Mutations in a nanobody modelled against a bacterial FAS1 domain-containing protein

The starting design was a nanobody (VHH) modelled on a bacterial FAS1 domain-containing protein. All structures and binding effects described here were computed, not measured.

Target sequence: MTLLRKTALALMMSGLVATPALAGHHEGKDKAVGTIVDVAAGNADFETLVAAVKAAGLVETLSGEGPFTVFAPTDEAFATLPAGTLESLLKPENKDQLVSILTYHVVSGKVKAADVVKMDSATTVNGQSADITVMGDTVRIDGATVTATDIYASNGVIHVIDTVIIPD

Starting nanobody sequence: QVQLVESGGGLVQPGGSLRLSCAASRSSISKMIVGWYRQAPGKERESVASHLSRRIILYADSVKGRFTISRDNAKNTVYLQMNSLKPEDTAVYYCTTLNLSRGEYSWGQGTQVTVSS

Predicted complex (target, then binder):
């Protein structure tokens, strides 16, 4: 009993104090959660989205200060695209089209679910606006249903959608 | 469900051109993803062209630069212009639509394209 208390205290003191890259910082808010990209990469449902973000060269952008709101399609949502579509979009020659699609899923600012339900549309980083429709408890962005909301990251918020939305 | 009818197939010599049409009925295709697939004998069906939106159009590597997909939403019709045709393009060509929000595919019955000297 007494030895375990001393061992636990010593481990905390030696582990935390000896890290120079983190020296003197008690900013427990943003380091524990990670950016939108970090949160997405840590979730098995977003493997395709993360691969697409990397292929589009958007990791640095979405790791920036933001804040950003991301309407994140799951792997299942990407699987509803026509066969061969994702593979084609990931080719280097189609990078501009992939960027267009991915930035259509991103809104500047921290737009919580409570705010989304009051909106008729959202202007995306793509520059085009996506329509927002609320029917009972169901929220849609264009034709995609929002299935989970308010997943917080250090630089924004993620809402989960069940299909990919396509800009004009 | 959308009903799709392809036309414009036929026999053509290598280097020739054909234009396929796909007339849609029962529903508007204006908010749908449209595309063309093809299936040669003994081969799996493969994507040829996909029109996701006005600015997002994708082609198989084997047809890029030779084929052009387009649509006319007012006529509820999808087109495939096929230029510089090769024997390898011989297949049944299928028009498709996808209502992405509903996950609903529609397929035509296909039109034969034969490229032979």
């Amino acid at each position: 009993m007494t030895l375990l208390r001393k061992t636990a205290l010593a481990l905390m003191m030696s582990g935390l104090v000896a890290t120079p890259a983190l020296a003197g910082h008690h900013e427990g808010k943003d380091k524990a959660v990670g950016t939108i990209v970090d949160v997405a990469a840590g979730n098995a449902d977003f493997e395709t989205l993360v691969a697409a973000v990397k292929a589009a060269g958007l990791v640095e952008t979405l790791s920036g200060e933001g804040p950003f709101t991301v309407f994140a399609p799951t792997d299942e949502a990407f699987a509803t695209l026509p066969a061969g579509t994702l593979e084609s979009l990931l080719k280097p020659e189609n990078k501009d089209q992939l960027v267009s699609i991915l930035t259509y899923h991103v809104v500047s600012g921290k737009v919580k679910a409570a705010d989304v339900v009051k909106m008729d549309s959202a202007t995306t980083v793509n520059g085009q606006s996506a329509d927002i429709t609320v029917m009972g408890d169901t929220v849609r962005i264009d034709g995609a249903t929002v299935t989970a909301t308010d997943i917080y990251a250090s630089n924004g918020v993620i809402h989960v959608i069940d299909t990919v939305i396509i800009p004009d | 469900q959308v009903q799709l009818v392809e036309s414009g197939g036929g026999l053509v010599q290598p280097g020739g051109s054909l234009r396929l049409s796909c007339a849609a009925s029962r529903s508007s295709i204006s908010k749908m993803i449209v595309g063309w697939y093809r299936q040669a004998p003994g081969k799996e069906r493969e994507s040829v062209a996909s029109h996701l939106s006005r600015r997002i159009i994708l082609y198989a590597d084997s047809v890029k630069g030779r084929f052009t997909i387009s649509r006319d939403n007012a006529k509820n019709t999808v087109y495939l212009q096929m230029n510089s045709l090769k024997p390898e393009d011989t297949a049944v060509y299928y028009c498709t639509t996808l209502n992405l929000s509903r996950g609903e595919y529609s397929w035509g019955q296909g039109t034969q394209v034969t490229v032979s000297s």

Numbering ran sequentially along each chain, without an antibody scheme. In CDR2, Leu52, Ile56 and Leu58 covered a surface that included the target's helical Thr85, Leu89 and Ile101. Ser53 and Ile57 formed hydrogen bonds with target Pro167 and Gln97, respectively. Ile33 of CDR1 and Leu98 of CDR3 rested on target Pro82, and Leu100 on target Thr80 and Leu81. In the framework, Tyr37 bonded to the backbone of target Ala83, and Asp61 paired with target Lys91. Each mutant was built from and compared with the working design, the best nanobody up to that point.

1. Ser101Pro in CDR3 was computed to be favorable and was carried forward. Proline lay against target Gly143 as serine had, while neighboring Leu100 gained contact with target Thr163. The ring may have steadied the loop or offered a better nonpolar surface.

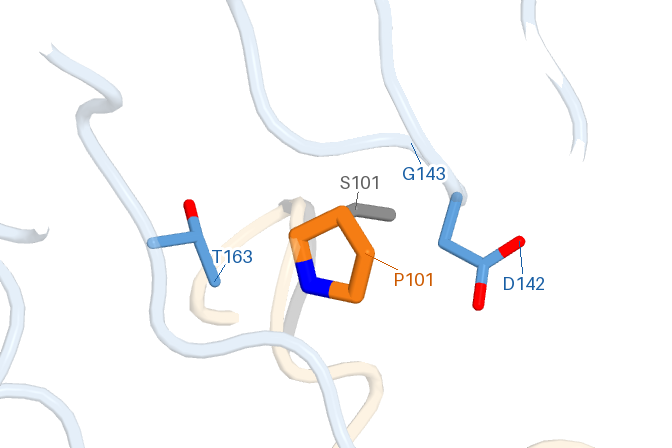
Ser101Pro beside target Asp142, Gly143 and Thr163, with the old side chain gray, the new one orange and target residues blue. Throughout, dashed lines are the polar contacts of just the one model drawn; the discussion ignores those that don't recur across predictions.

2. Arg55Tyr with Ile57Pro, both in CDR2, was predicted to be damaging. Tyrosine kept arginine's contact with target Asp168, but position 57 lost its backbone hydrogen bond to target Gln97. Proline has no amide hydrogen to donate, a plausible cause, although the mutations were not separated.

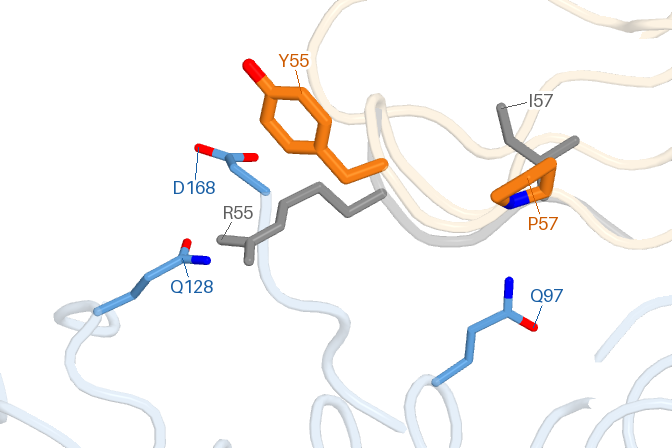
Arg55Tyr and Ile57Pro with target Gln97, Gln128 and Asp168.

3. Tyr59Gln with Pro101Asp was expected to hurt severely. Position 59 in CDR2 lost only a faint contact with target Ser88. Asp101 still met target Gly143, but Leu100 left target Thr163. Repulsion from the target's nearby Asp142 may have contributed.

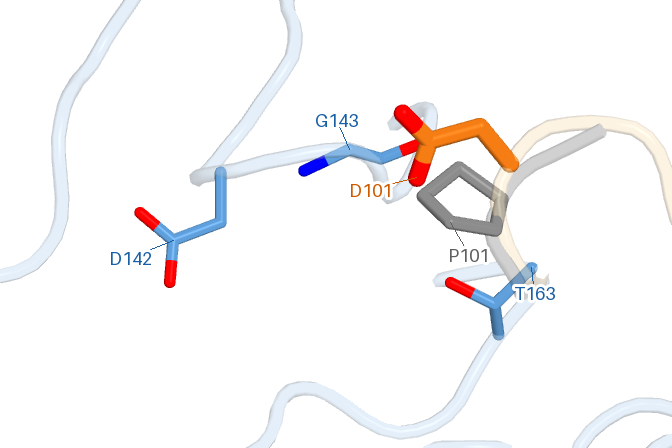
Pro101Asp near target Asp142, Gly143 and Thr163.

4. Ile56Lys made the nanobody far less likely to bind, by the model. Isoleucine had nestled against target Ile101 and Pro167, whereas the mutant could not be placed reliably. A charge was probably ill suited to this hydrophobic site.

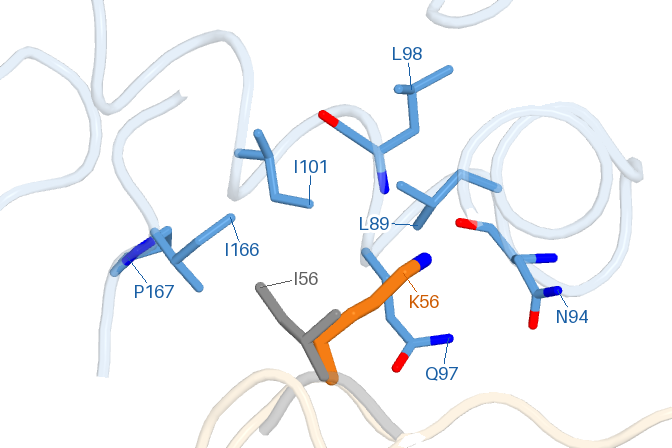
Ile56Lys, overlaid on the earlier design's pose, among target Leu89, Gln97, Ile101, Ile166 and Pro167.

5. Ile56Tyr with Leu100Gln was computed to be strongly unfavorable. Tyrosine kept isoleucine's partners and hydrogen-bonded to target Ser100, but Ile57 lost its bond to target Gln97. Gln100 exchanged packing on target Leu81 and Thr163 for hydrogen bonds to target Thr80 and the Val164 backbone. The added polar contacts apparently did not offset these losses.

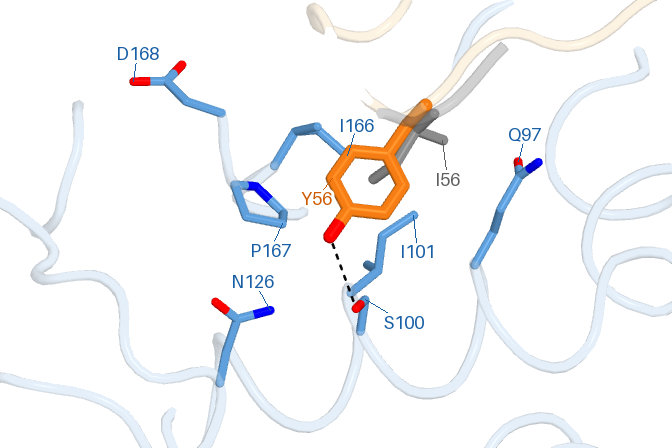
Ile56Tyr with target Gln97, Ser100, Ile101 and Pro167.

6. Ile56Trp with Tyr105Arg was predicted to be highly damaging. Tryptophan left target Pro167 and spread toward target Thr85, Leu89 and Ile166, while Leu52 and Ser53 lost their hold on the target's C-terminal loop. The large ring may have displaced CDR2. Position 105 in CDR3 only grazed the target before and after, but its share was not isolated.

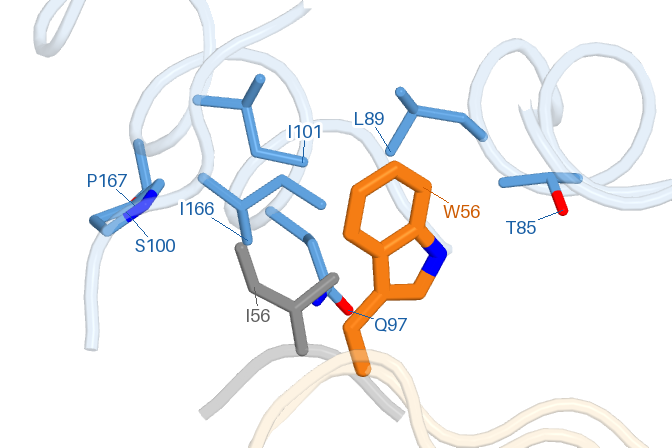
Ile56Trp among target Thr85, Leu89, Gln97, Ile101 and Ile166.

7. Arg55Ser was expected to help, and it entered the working design. Arginine had leaned on target Asp168 without a salt bridge, whereas serine hydrogen-bonded to that residue's backbone. A short polar side chain seemed to suit this spot, even though Ile56 lost contact with target Pro167.

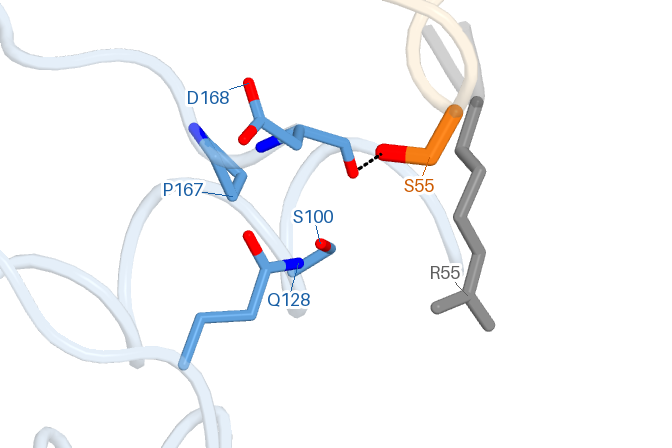
Arg55Ser beside target Pro167 and Asp168.

8. Leu98His with Gly103Arg, both in CDR3, was predicted to be advantageous, and both were retained. Histidine took over leucine's contact with target Pro82. Glycine had made no stable contact, but Arg103 lay along target Thr80, which Leu100 released, and hydrogen-bonded to target Thr163 and the Asp162 backbone. Pro101 also reached target Thr163. Arginine's reach offered a plausible explanation, although neither mutation was tested alone.

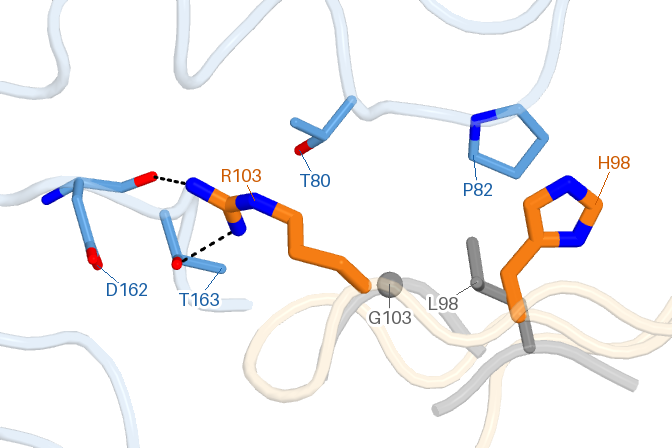
Gly103Arg and Leu98His with target Thr80, Pro82, Asp162 and Thr163.

9. With Leu100Tyr, the nanobody was less likely to bind, by the model. Tyrosine stayed on target Leu81, added target Thr80 and bonded to the target's Val164 backbone. However, it left target Thr163, and Arg103 lost its hydrogen bond there. As with glutamine, a polar group reaching Val164 seemed a poor exchange for leucine's fit.

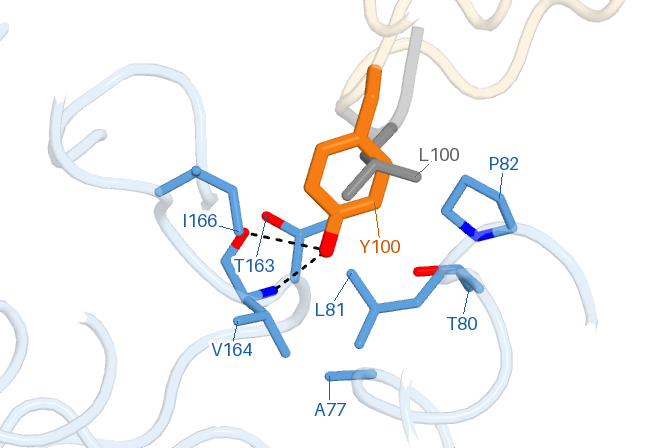
Leu100Tyr near target Thr80, Leu81, Thr163 and Val164.

10. Arg54Lys in CDR2 was predicted to be tolerated, with essentially no change, and was not adopted. Both basic side chains only brushed target Asp168, consistent with a peripheral position.

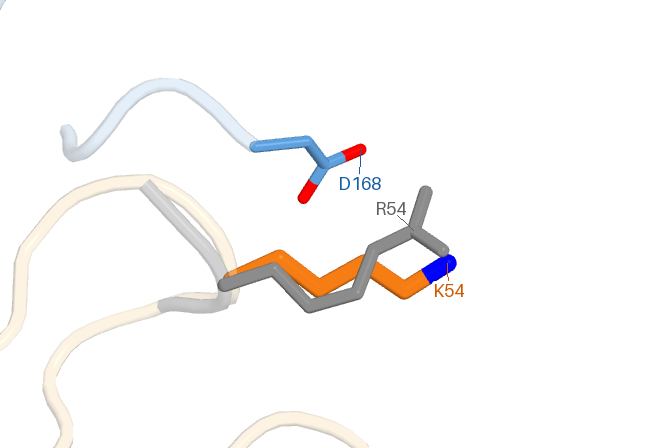
Arg54Lys near target Asp168.

11. Ile56Phe was computed to be very unfavorable. Phenylalanine kept isoleucine's contacts with target Gln97 and Ile101 and added target Leu89, while Leu58 lost target Asn94. Because this mutation stood alone and remained nonpolar, it suggested that the site selected for size and shape as well as hydrophobicity.

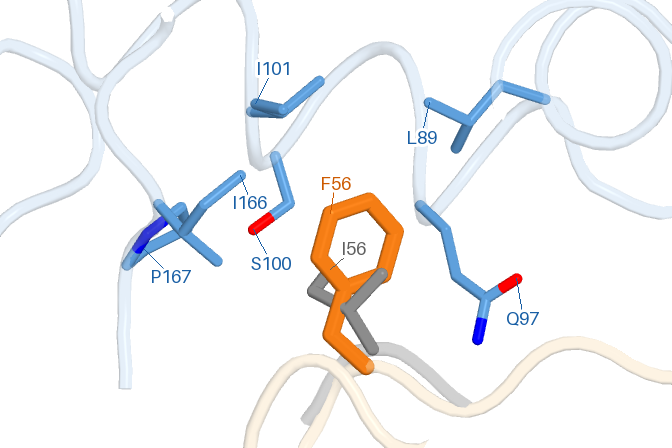
Ile56Phe among target Leu89, Gln97 and Ile101.

12. Pro101Leu was computed to be neutral, and proline stayed. Leucine covered target Gly143 and Thr163 just as proline had, suggesting that nonpolar contact mattered more here than ring rigidity.

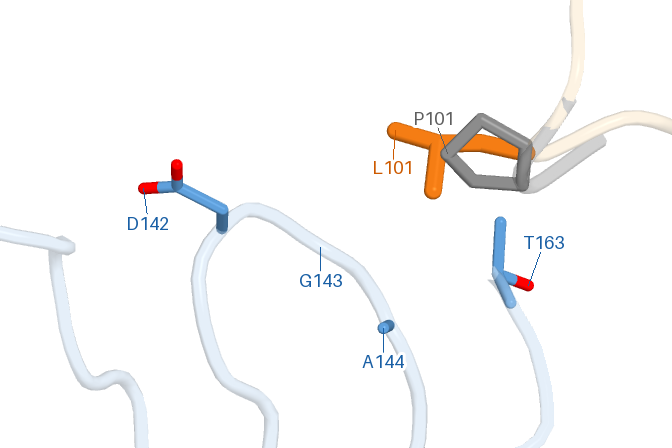
Pro101Leu beside target Gly143 and Thr163.

13. Leu58Ala with Tyr59Arg was expected to hurt. Alanine kept target Thr85 but fell short of target Ser88, Leu89 and Asn94, while arginine, like tyrosine, hardly met Ser88. Lost hydrophobic cover was the likelier cause, despite new contacts from Ser47 and Ser50 to target Ala83 and Pro82, respectively.

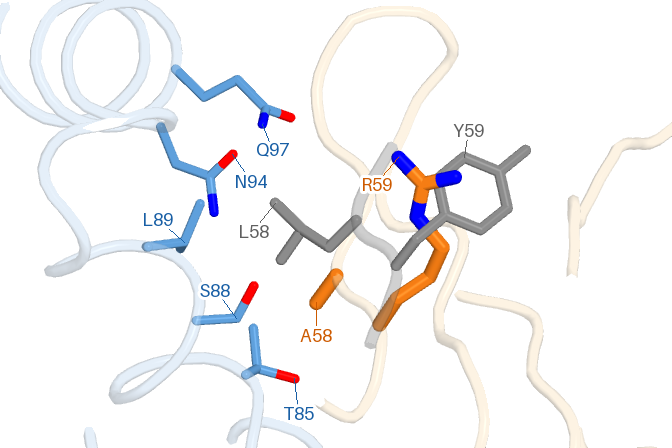
Leu58Ala and Tyr59Arg with target Thr85, Ser88, Leu89 and Asn94.

14. Ile33Val with Leu58Phe was predicted to be damaging. The shorter valine nearly lost target Pro82. Phenylalanine kept leucine's partners and extended to target Gln97, which Ile56 gave up. Thinner packing on Pro82, crowding within CDR2, or both could have been responsible.

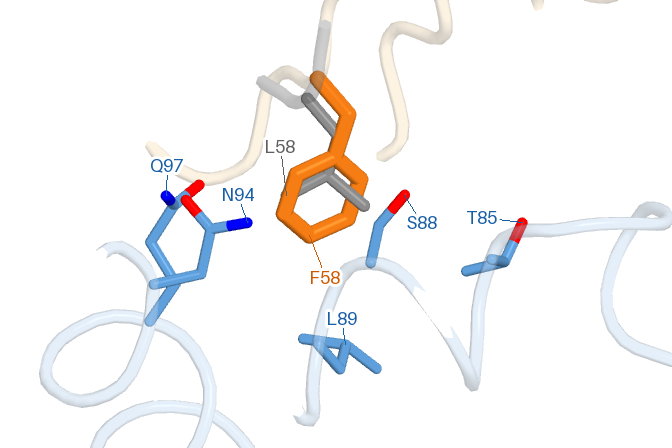
Leu58Phe with target Thr85, Ser88, Leu89, Asn94 and Gln97.

15. Ser53Asn was computed to be unfavorable. Asparagine preserved the hydrogen bond to the target's Pro167 backbone and the contact with target Asp168. However, Ser55 lost its bond to Asp168, and Leu100 slipped off target Thr163. The larger side chain may have shifted the closely fitted turn.

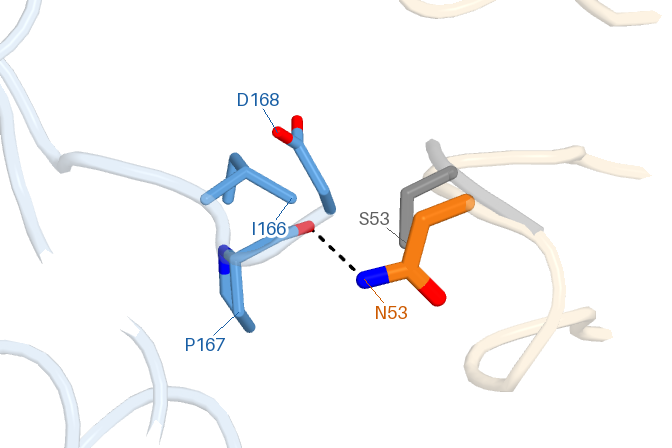
Ser53Asn beside target Ile166, Pro167 and Asp168.

16. Leu58Arg left the nanobody less likely to bind, by the model. Of leucine's partners, arginine retained only target Ser88. The framework also lost the hydrogen bond from Tyr37 to target Ala83 and a salt bridge from Lys64 to target Glu93. A long, charged side chain was presumably a poor cover for the target's Thr85 and Leu89.

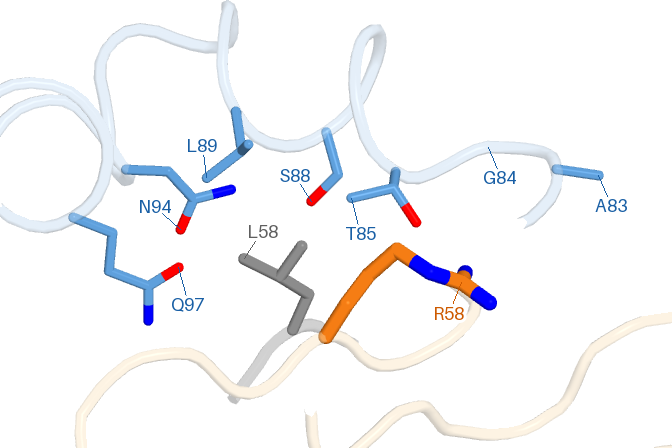
Leu58Arg near target Thr85, Ser88, Leu89 and Asn94.

17. Arg54Asn was predicted to be tolerated, without gain, and was not kept. Asparagine, like arginine, scarcely reached target Asp168, so a positive charge appeared unnecessary here. Lys64 lost its salt bridge to target Glu93 at no evident cost.

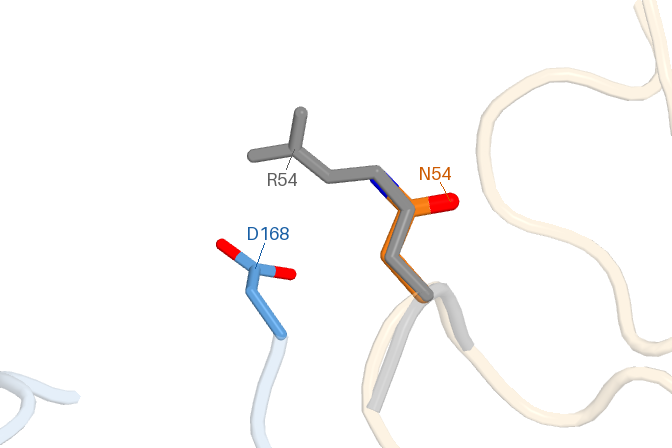
Arg54Asn near target Asp168.

The best design overall was the mutant from paragraph 8, carrying Arg55Ser, Leu98His, Ser101Pro and Gly103Arg. It was computed to be far more favorable than the start, with a confidently modelled interface.

Final nanobody sequence: QVQLVESGGGLVQPGGSLRLSCAASRSSISKMIVGWYRQAPGKERESVASHLSRSIILYADSVKGRFTISRDNAKNTVYLQMNSLKPEDTAVYYCTTHNLPRREYSWGQGTQVTVSS

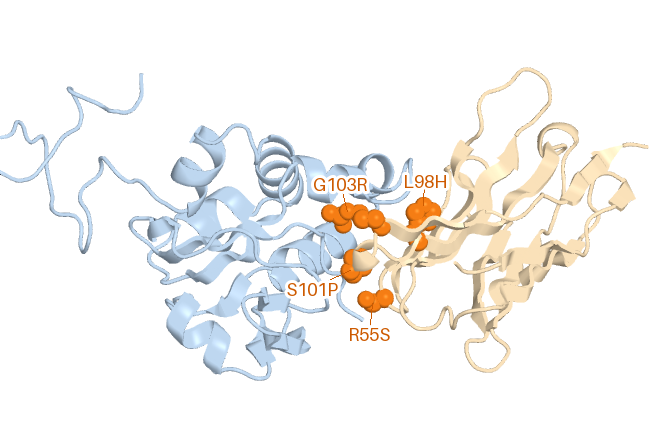
The final complex, with the target pale blue, the nanobody pale orange and side chains that differ from the start shown as orange spheres.

The predictions favored medium-sized aliphatic side chains in CDR2: Ile56 against target Gln97 and Ile101, and Leu58 across target Thr85, Ser88 and Leu89, with Leu52 alongside. They also favored small serines at binder positions 53 and 55, bonding to the backbone of target Pro167 and Asp168. In CDR3, the preferred arrangement was Leu100 on target Leu81, a nonpolar proline or leucine at 101 over target Gly143, and Arg103 reaching target Asp162 and Thr163, accompanied by His98 on target Pro82. Binder position 54 accepted each polar residue tried.

The predictions argued most strongly against lysine or an aromatic ring at binder position 56, and also against arginine at 58, tyrosine at 100 and asparagine at 53. Paired mutations cast less certain doubt on valine at 33, proline at 57, alanine or phenylalanine at 58, glutamine at 100 and aspartate at 101. Overall, the model favored side chains that fitted this target while leaving their neighbors' hydrogen bonds intact, and added bulk often did not help.